# Tuning a nanobody against an ArsR-type helix-turn-helix protein

The target was an HTH arsR-type domain-containing protein from Actinomycetes. Its site was a largely hydrophobic helical surface with a few charged residues and adjoining loops.

Target sequence: MKDRELFHPEAGDISLDAILGALSDPIRRDVLRRIADEGALYCGDLSYDVVKSTMSHHFRVLRESGLMHTEREGKHRRITRRDNVIEQRFPGLLAAVGLPAGKGQWPD

Starting nanobody (VHH): QWQLVESGGGLVQAGGSLRLSCTASGFIFSISVMGWYRQTAGNEREWVALISSSGIIIYADSVKGRFTISRDNAKNTVYLQMNSLKPEDTAVYYCTALAIPEGETPRGLYWGQGTPVTVSS

Folding the sequences together gives this model.
């Protein structure tokens, strides 16, 4: 409990409805686009015109949908996309919503 | 073999409305995500709207409030009601299925041949 407390669904438990629900919000879509552009971010690097508790909610929704991975690094949280898992489960989904997989993250 | 057949495109004046239809066959429709993409001249295809089998809907920001997606599972058909049309909505509109063709696994993204929509100013 002191080390890893964040829930991430296993690949087989990722729900298409949960993914689409997570993508219904423009801030959540923008977070995913920015991670793709930069490869990884820290939660504190993102600035939106909403309060921090609202941002914490967005990060939780993205994480629990399976779209985003969050890893604790000391006092900071590093966020990355789970594109390989999503594309394996739902080929074409990321492209369908204008969020194609980031450069260099797709193995041949 | 699967098929996606679009209809309802055409020429309309700005401020007008069109209703697009797409009938799907050869897919496991009950677990499909259906939707619409569009492509303007010289640009990449962009998503417009998606609807899951359970009714979860997402819209592109540029069409939210003006376009309505719906589906009729009994007819294997998805619709796009386009209201308050603008010249920038001029595009070829593609029916899209994130679905499993009969006998295939896993899920894939499929689209039809497209139906052109022209909105004149």
């Amino acid at each position: 409990m002191k080390d890893r407390e964040l829930f991430h669904p296993e690949a087989g438990d990722i729900s298409l409805d949960a993914i689409l629900g997570a993508l219904s919000d423009p801030i959540r879509r923008d977070v995913l686009r920015r991670i793709a552009d930069e490869g990884a971010l820290y939660c504190g690097d993102l600035s939106y015109d909403v309060v921090k508790s609202t941002m914490s909610h967005h990060f939780r929704v993205l994480r629990e949908s399976g779209l985003m991975h969050t890893e604790r690094e000391g006092k900071h949280r590093r966020i990355t996309r789970r594109d390989n898992v999503i594309e394996q489960r739902f080929p074409g989904l990321l492209a369908a919503v204008g969020l194609p997989a980031g450069k260099g993250q797709w193995p041949d | 073999q699967w098929q996606l057949v679009e209809s309802g495109g055409g020429l309309v004046q700005a401020g007008g409305s069109l209703r697009l239809s797409c009938t799907a066959s050869g897919f496991i429709f009950s677990i499909s995500v259906m939707g619409w993409y569009r492509q303007t001249a010289g640009n990449e295809r962009e998503w417009v709207a998606l609807i899951s089998s359970s009714g979860i809907i997402i819209y592109a920001d540029s069409v939210k409030g003006r376009f309505t997606i719906s589906r009729d599972n009994a007819k294997n058909t998805v619709y796009l009601q386009m209201n308050s049309l603008k010249p920038e909505d001029t595009a070829v509109y593609y029916c899209t299925a994130l679905a499993i063709p009969e006998g295939e696994t896993p899920r894939g993204l499929y689209w039809g041949q497209g139906t052109p929509v022209t909105v004149s100013s």

All structures and binding outcomes here came from computation, not measurement. Numbering is sequential along each chain rather than following an antibody scheme.

In the starting model, binder CDR1 and CDR2 covered the target helix carrying L16, D17 and L20. The framework met target R29, A96 and V97, while CDR3 reached target L16, L93 and A96. Each step was made on the running best, and its changes were kept only if it ranked better.

## The CDR loops around target A96, D17 and L16

Step 1, L109V in CDR3, was predicted to be neutral. Leucine had rested on target A96, and valine touched both A96 and G92. Binder R107 gained a hydrogen bond to the backbone of target R89 but came near its positive charge, while binder W47 lost its packing against target R29 and A96. These shifts may have cancelled out, and L109 stayed.

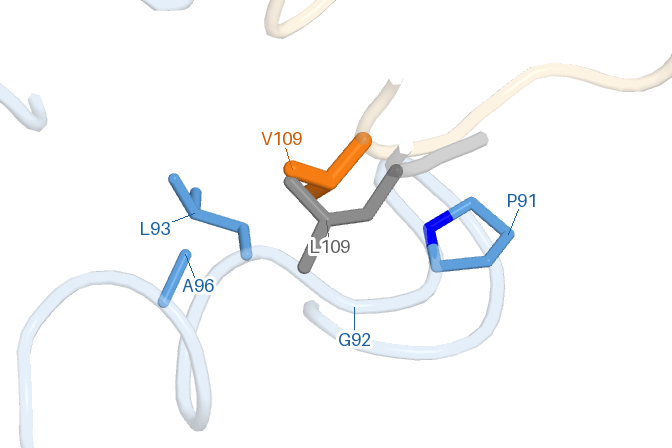
L109V beside target P91, G92, L93 and A96, with the old side chain in gray, the new one in orange and target residues in blue. The close-ups each come from a single predicted structure, whose polar contacts are dashed; only those that persist from model to model count as bonds in the text.

Step 2, S52V in CDR2, ranked worse. Serine had hydrogen-bonded to target D17, and the variant could not be placed reliably. Valine has no hydroxyl, so it probably deprived the carboxylate of a partner.

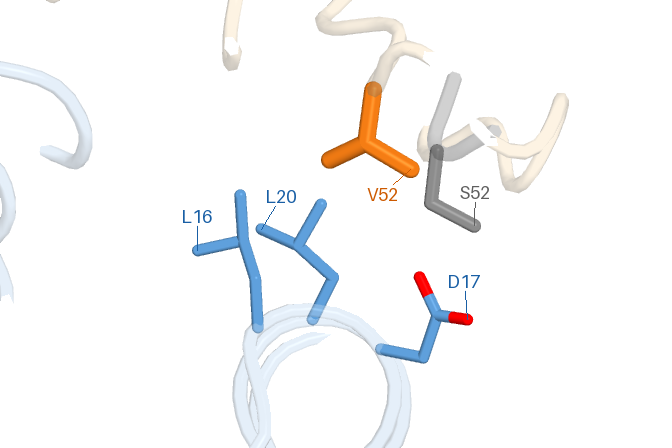
S52V near target L16, D17 and L20.

In step 3, R107I in CDR3 was predicted to destabilize the complex. Arginine had lain against target L16, which the shorter, branched isoleucine may have struggled to reach. The variant's position was too uncertain to confirm this.

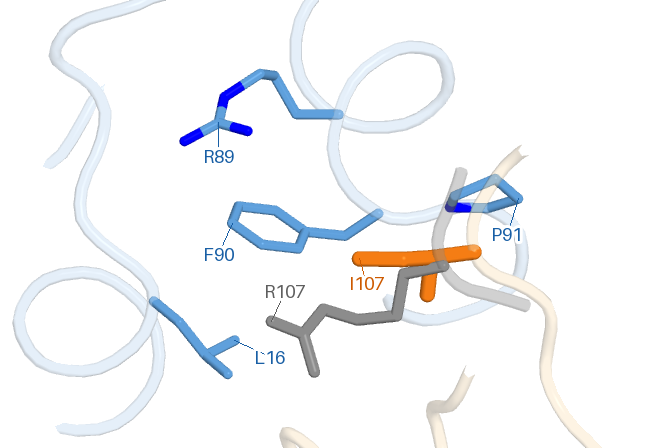
R107I with target L16, R89, F90 and P91.

Step 4, I56Y+G108D, was predicted to be strongly deleterious. In CDR2, I56 had covered target D17 and L20, while G108 in CDR3 had only grazed target P91. No dependable binding mode emerged. Tyrosine may have crowded the helix, or losing glycine may have strained the loop, but the two effects could not be separated.

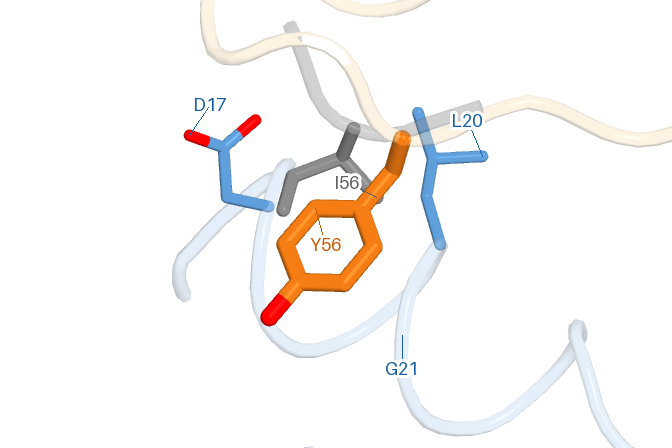
I56Y beside target D17, L20 and G21.

V33W in CDR1, step 5, ranked worse. The small valine had sat against target L16 and L20, and with tryptophan the modelled arrangement became uncertain. The space between those leucines and the nanobody was probably too tight for an indole.

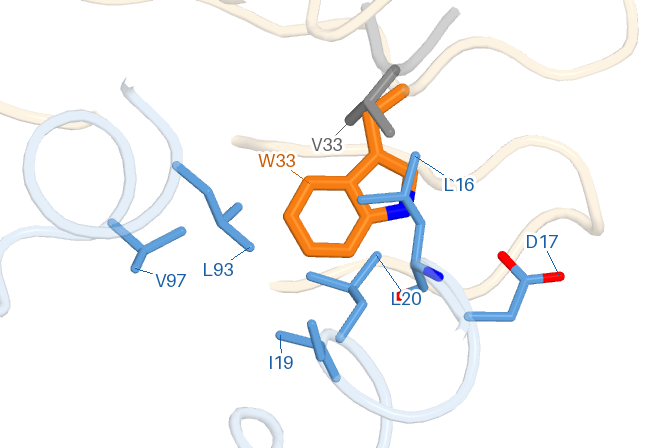
V33W among target L16, D17, I19, L20, L93 and V97.

Step 6, R107L, was predicted to be harmful. Leucine might seem a natural replacement for arginine against target L16, yet the variant had no well-defined placement. Hydrophobicity alone apparently did not satisfy this position.

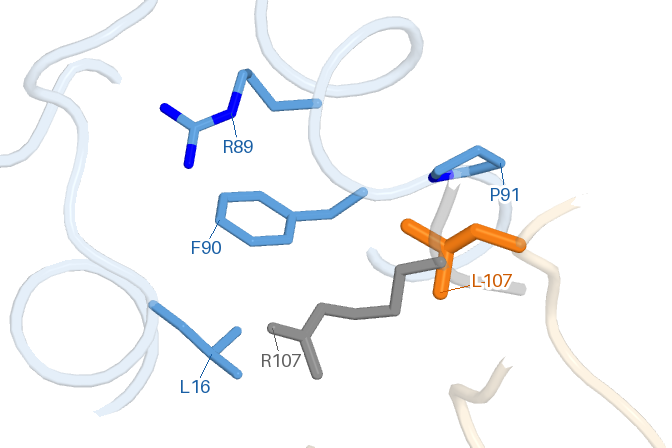
R107L near target L16, R89, F90 and P91.

Step 7, R107V, ranked worse, leaving the starting design as the running best. Arginine's contact with target L16 again gave way to an unreliable model. Three aliphatic replacements had now fared poorly, suggesting that arginine's length or its flat guanidinium group mattered.

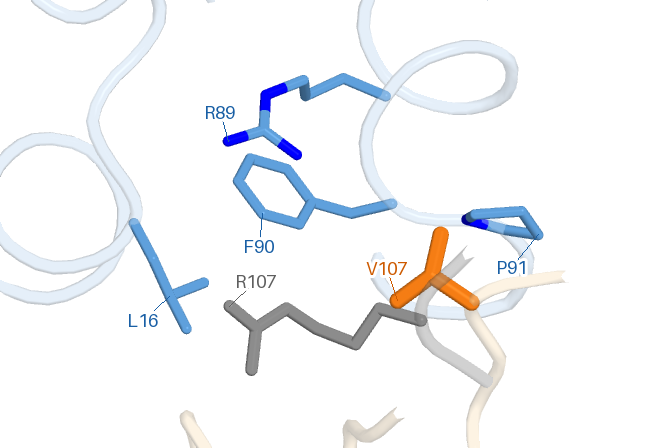
R107V beside target L16, R89, F90 and P91.

## CDR2 along the target helix from D17 to S24

Step 8, I56V+I58L, was predicted to be harmless but offered no clear gain, so it was not kept. Binder V56 retained the contacts with target D17 and L20. Binder L58 still met target L23 and S24 but exchanged L20 for V97, and binder W47 lost its packing on target R29 and A96. This patch seemed to tolerate modest reshaping among aliphatic side chains.

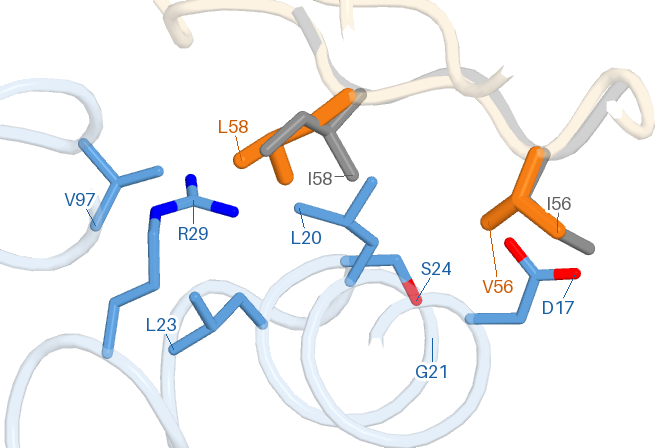
I56V+I58L with target D17, L20, L23, S24, R29 and V97.

Step 9, I56K+I58T, ranked far worse. The two isoleucines had covered target D17, L20, L23 and S24, and their replacements yielded no trustworthy complex. Lysine could in principle have paired with D17, but removing the nonpolar cover from the target's leucines probably cost more.

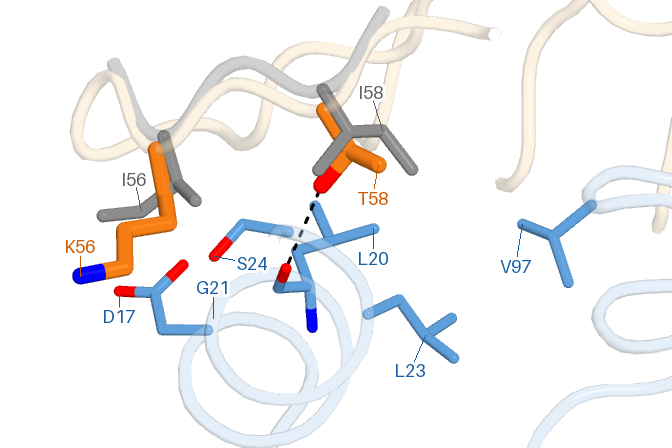
I56K+I58T near target D17, L20, L23, S24 and V97.

In step 10, S54N+R107I was predicted to be deleterious. Binder S54 had supplied a second hydrogen bond to target D17, and binder R107 had touched target L16. The new contacts could not be read with confidence. Since R107I had already ranked worse alone, this said little about asparagine.

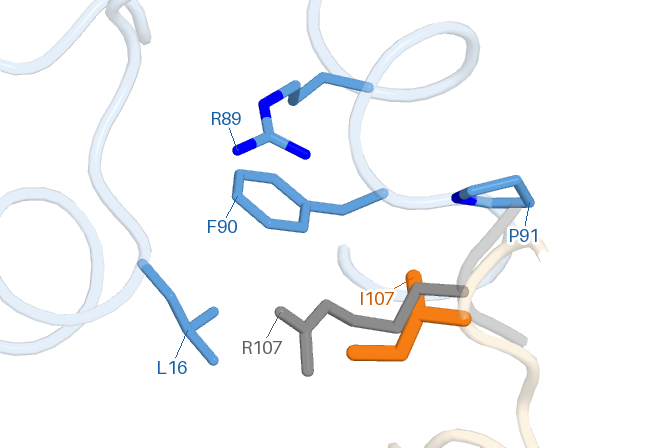
R107I, from the paired change, with target L16, R89, F90 and P91.

## Around target L16, D17 and the F90 loop

Step 11, P106R+R107W in CDR3, was predicted to stabilize the complex greatly and became the running best. Binder P106 had just brushed target P91, and R106 made no lasting contact. Binder W107 kept the contact with target L16 and added F90, although binder W47 lost its packing on target R29. A broad indole spanning two hydrophobic residues was the likeliest explanation, but an effect of replacing proline on loop shape could not be excluded.

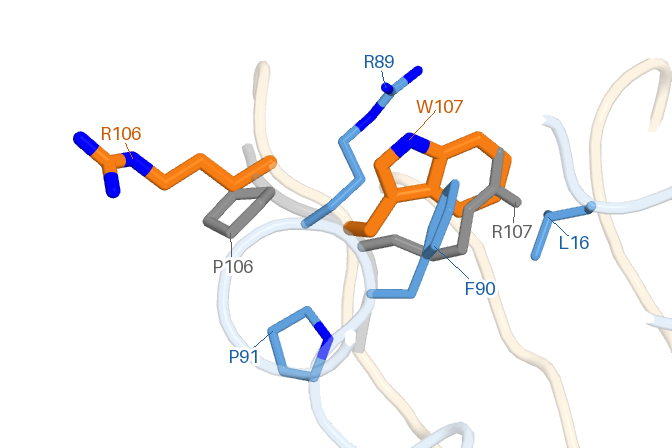
P106R+R107W beside target L16, R89, F90 and P91.

Step 12, V33I+S52R, ranked far worse than this new running best. Binder V33 had touched target L16 and binder S52 had hydrogen-bonded to target D17, whereas the variant had no clear placement. Arginine may have been too long for a site that fitted serine, despite its complementary charge. The extra bulk of isoleucine could also have contributed.

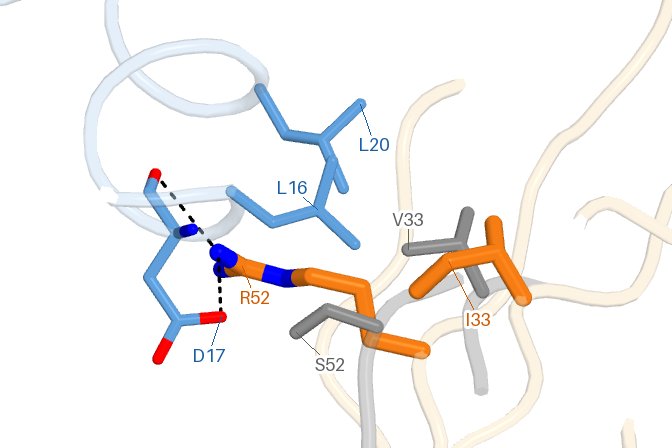
V33I+S52R near target L16, D17 and L20.

L98Y in CDR3, step 13, was predicted to be beneficial and was carried forward with P106R+R107W. Leucine had contacted target L16, F90 and L93. Tyrosine kept these, added P91, and hydrogen-bonded to the backbone of F90 and P91. Its ring apparently preserved the hydrophobic fit while its hydroxyl found partners in the loop, where backbone groups are often more available than in a helix.

Elsewhere, binder W107 gained target P91, and binder W47 regained target R29 while losing A96. Binder Y37 and R45 lost their contacts with W106 in the target's tail.

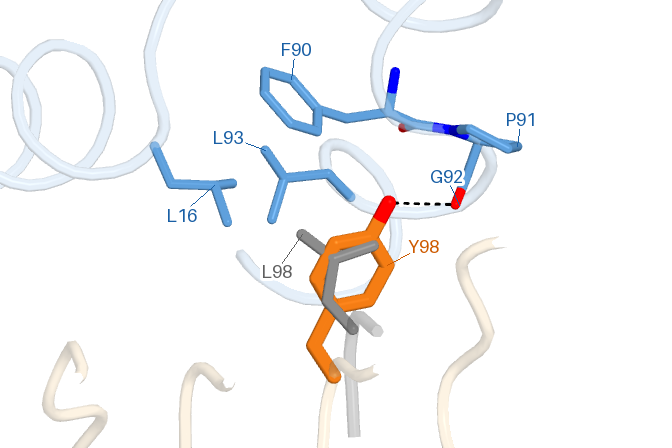
L98Y among target L16, F90, P91, G92 and L93.

Step 14, W107V, was predicted to be very harmful. Tryptophan had spanned target L16, F90 and P91, but valine reached only P91. This single change supported the view that position 107 needed reach and a broad surface, consistent with the earlier aliphatic replacements.

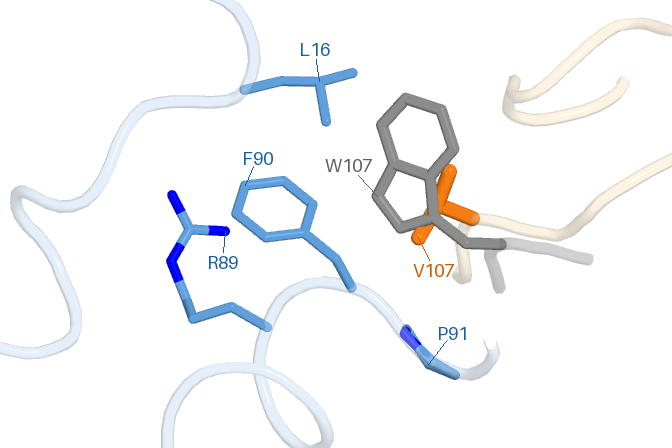
W107V with target L16, R89, F90 and P91.

In step 15, Y98R was predicted to destabilize the complex severely. Tyrosine's packing and backbone hydrogen bonds gave way to a model with no reliable orientation. Arginine can also donate hydrogen bonds, but its charge was probably poorly accommodated among target L16, F90 and L93.

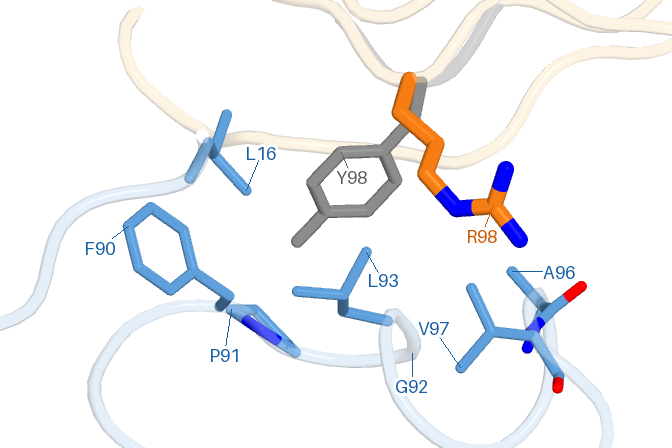
Y98R laid onto the earlier design's pose, with target L16, F90, P91, L93, A96 and V97.

Step 16, Y98F+E104R, ranked far worse. Phenylalanine retained the packing on target L16, F90, P91 and L93 but lost the backbone hydrogen bonds. Binder W47 also lost target R29, and binder W107 lost target P91. Position 104 in CDR3 had no persistent target contact before or after. The missing hydroxyl was therefore the more plausible cause, although the charge reversal was never tested separately.

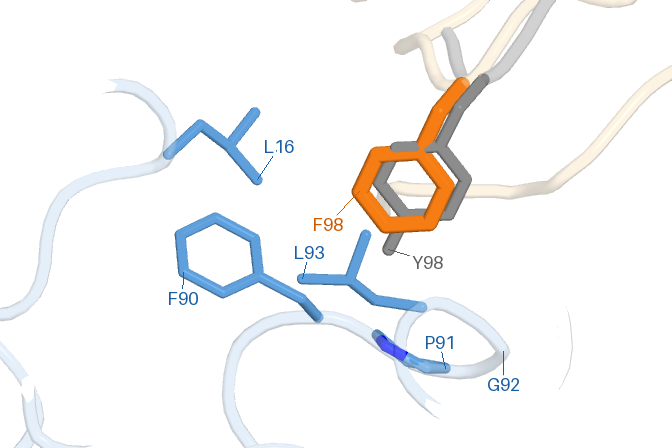
Y98F beside target L16, F90, P91, G92 and L93.

## The interface as a whole

The overall best was the design from step 13, carrying L98Y+P106R+R107W. It ranked far better than the start, and its interface was predicted with confidence.

Final nanobody: QWQLVESGGGLVQAGGSLRLSCTASGFIFSISVMGWYRQTAGNEREWVALISSSGIIIYADSVKGRFTISRDNAKNTVYLQMNSLKPEDTAVYYCTAYAIPEGETRWGLYWGQGTPVTVSS

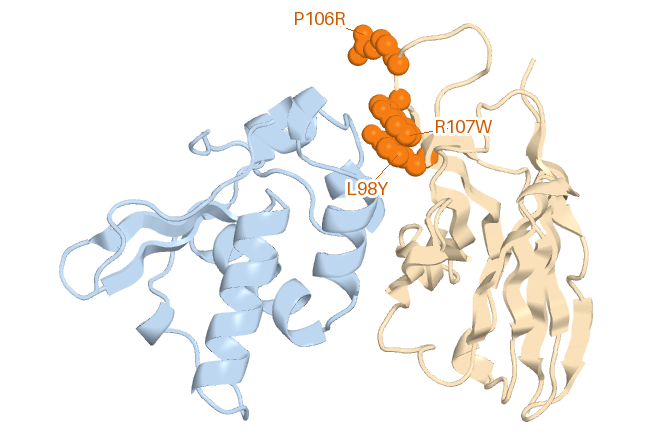
The whole final complex, with the target in pale blue, the binder in pale orange and the side chains that differ from the start as orange spheres.

The predictions favored two aromatic CDR3 residues against target L16, F90 and P91: a broad tryptophan at binder position 107 and a tyrosine at 98 that could also hydrogen-bond to the loop backbone. Binder R106 accompanied them, with no demonstrated role of its own.

Along the target's D17 helix, they favored keeping a compact valine at binder position 33, small hydrogen-bonding serines at 52 and 54, and aliphatic residues at 56 and 58. Leucine or valine served at 109. Binder Y37 and W47 hydrogen-bonded to the backbone of target A96 and V97, and binder D61 formed a salt bridge with target R29, though these framework positions were never varied.

The predictions argued against aliphatic residues at binder position 107, arginine at 98, tryptophan at 33 and valine at 52. On the less direct evidence of paired changes, they also disfavored losing the hydroxyl at 98, arginine at 52, and bulky or polar replacements in the patch formed by 56 and 58.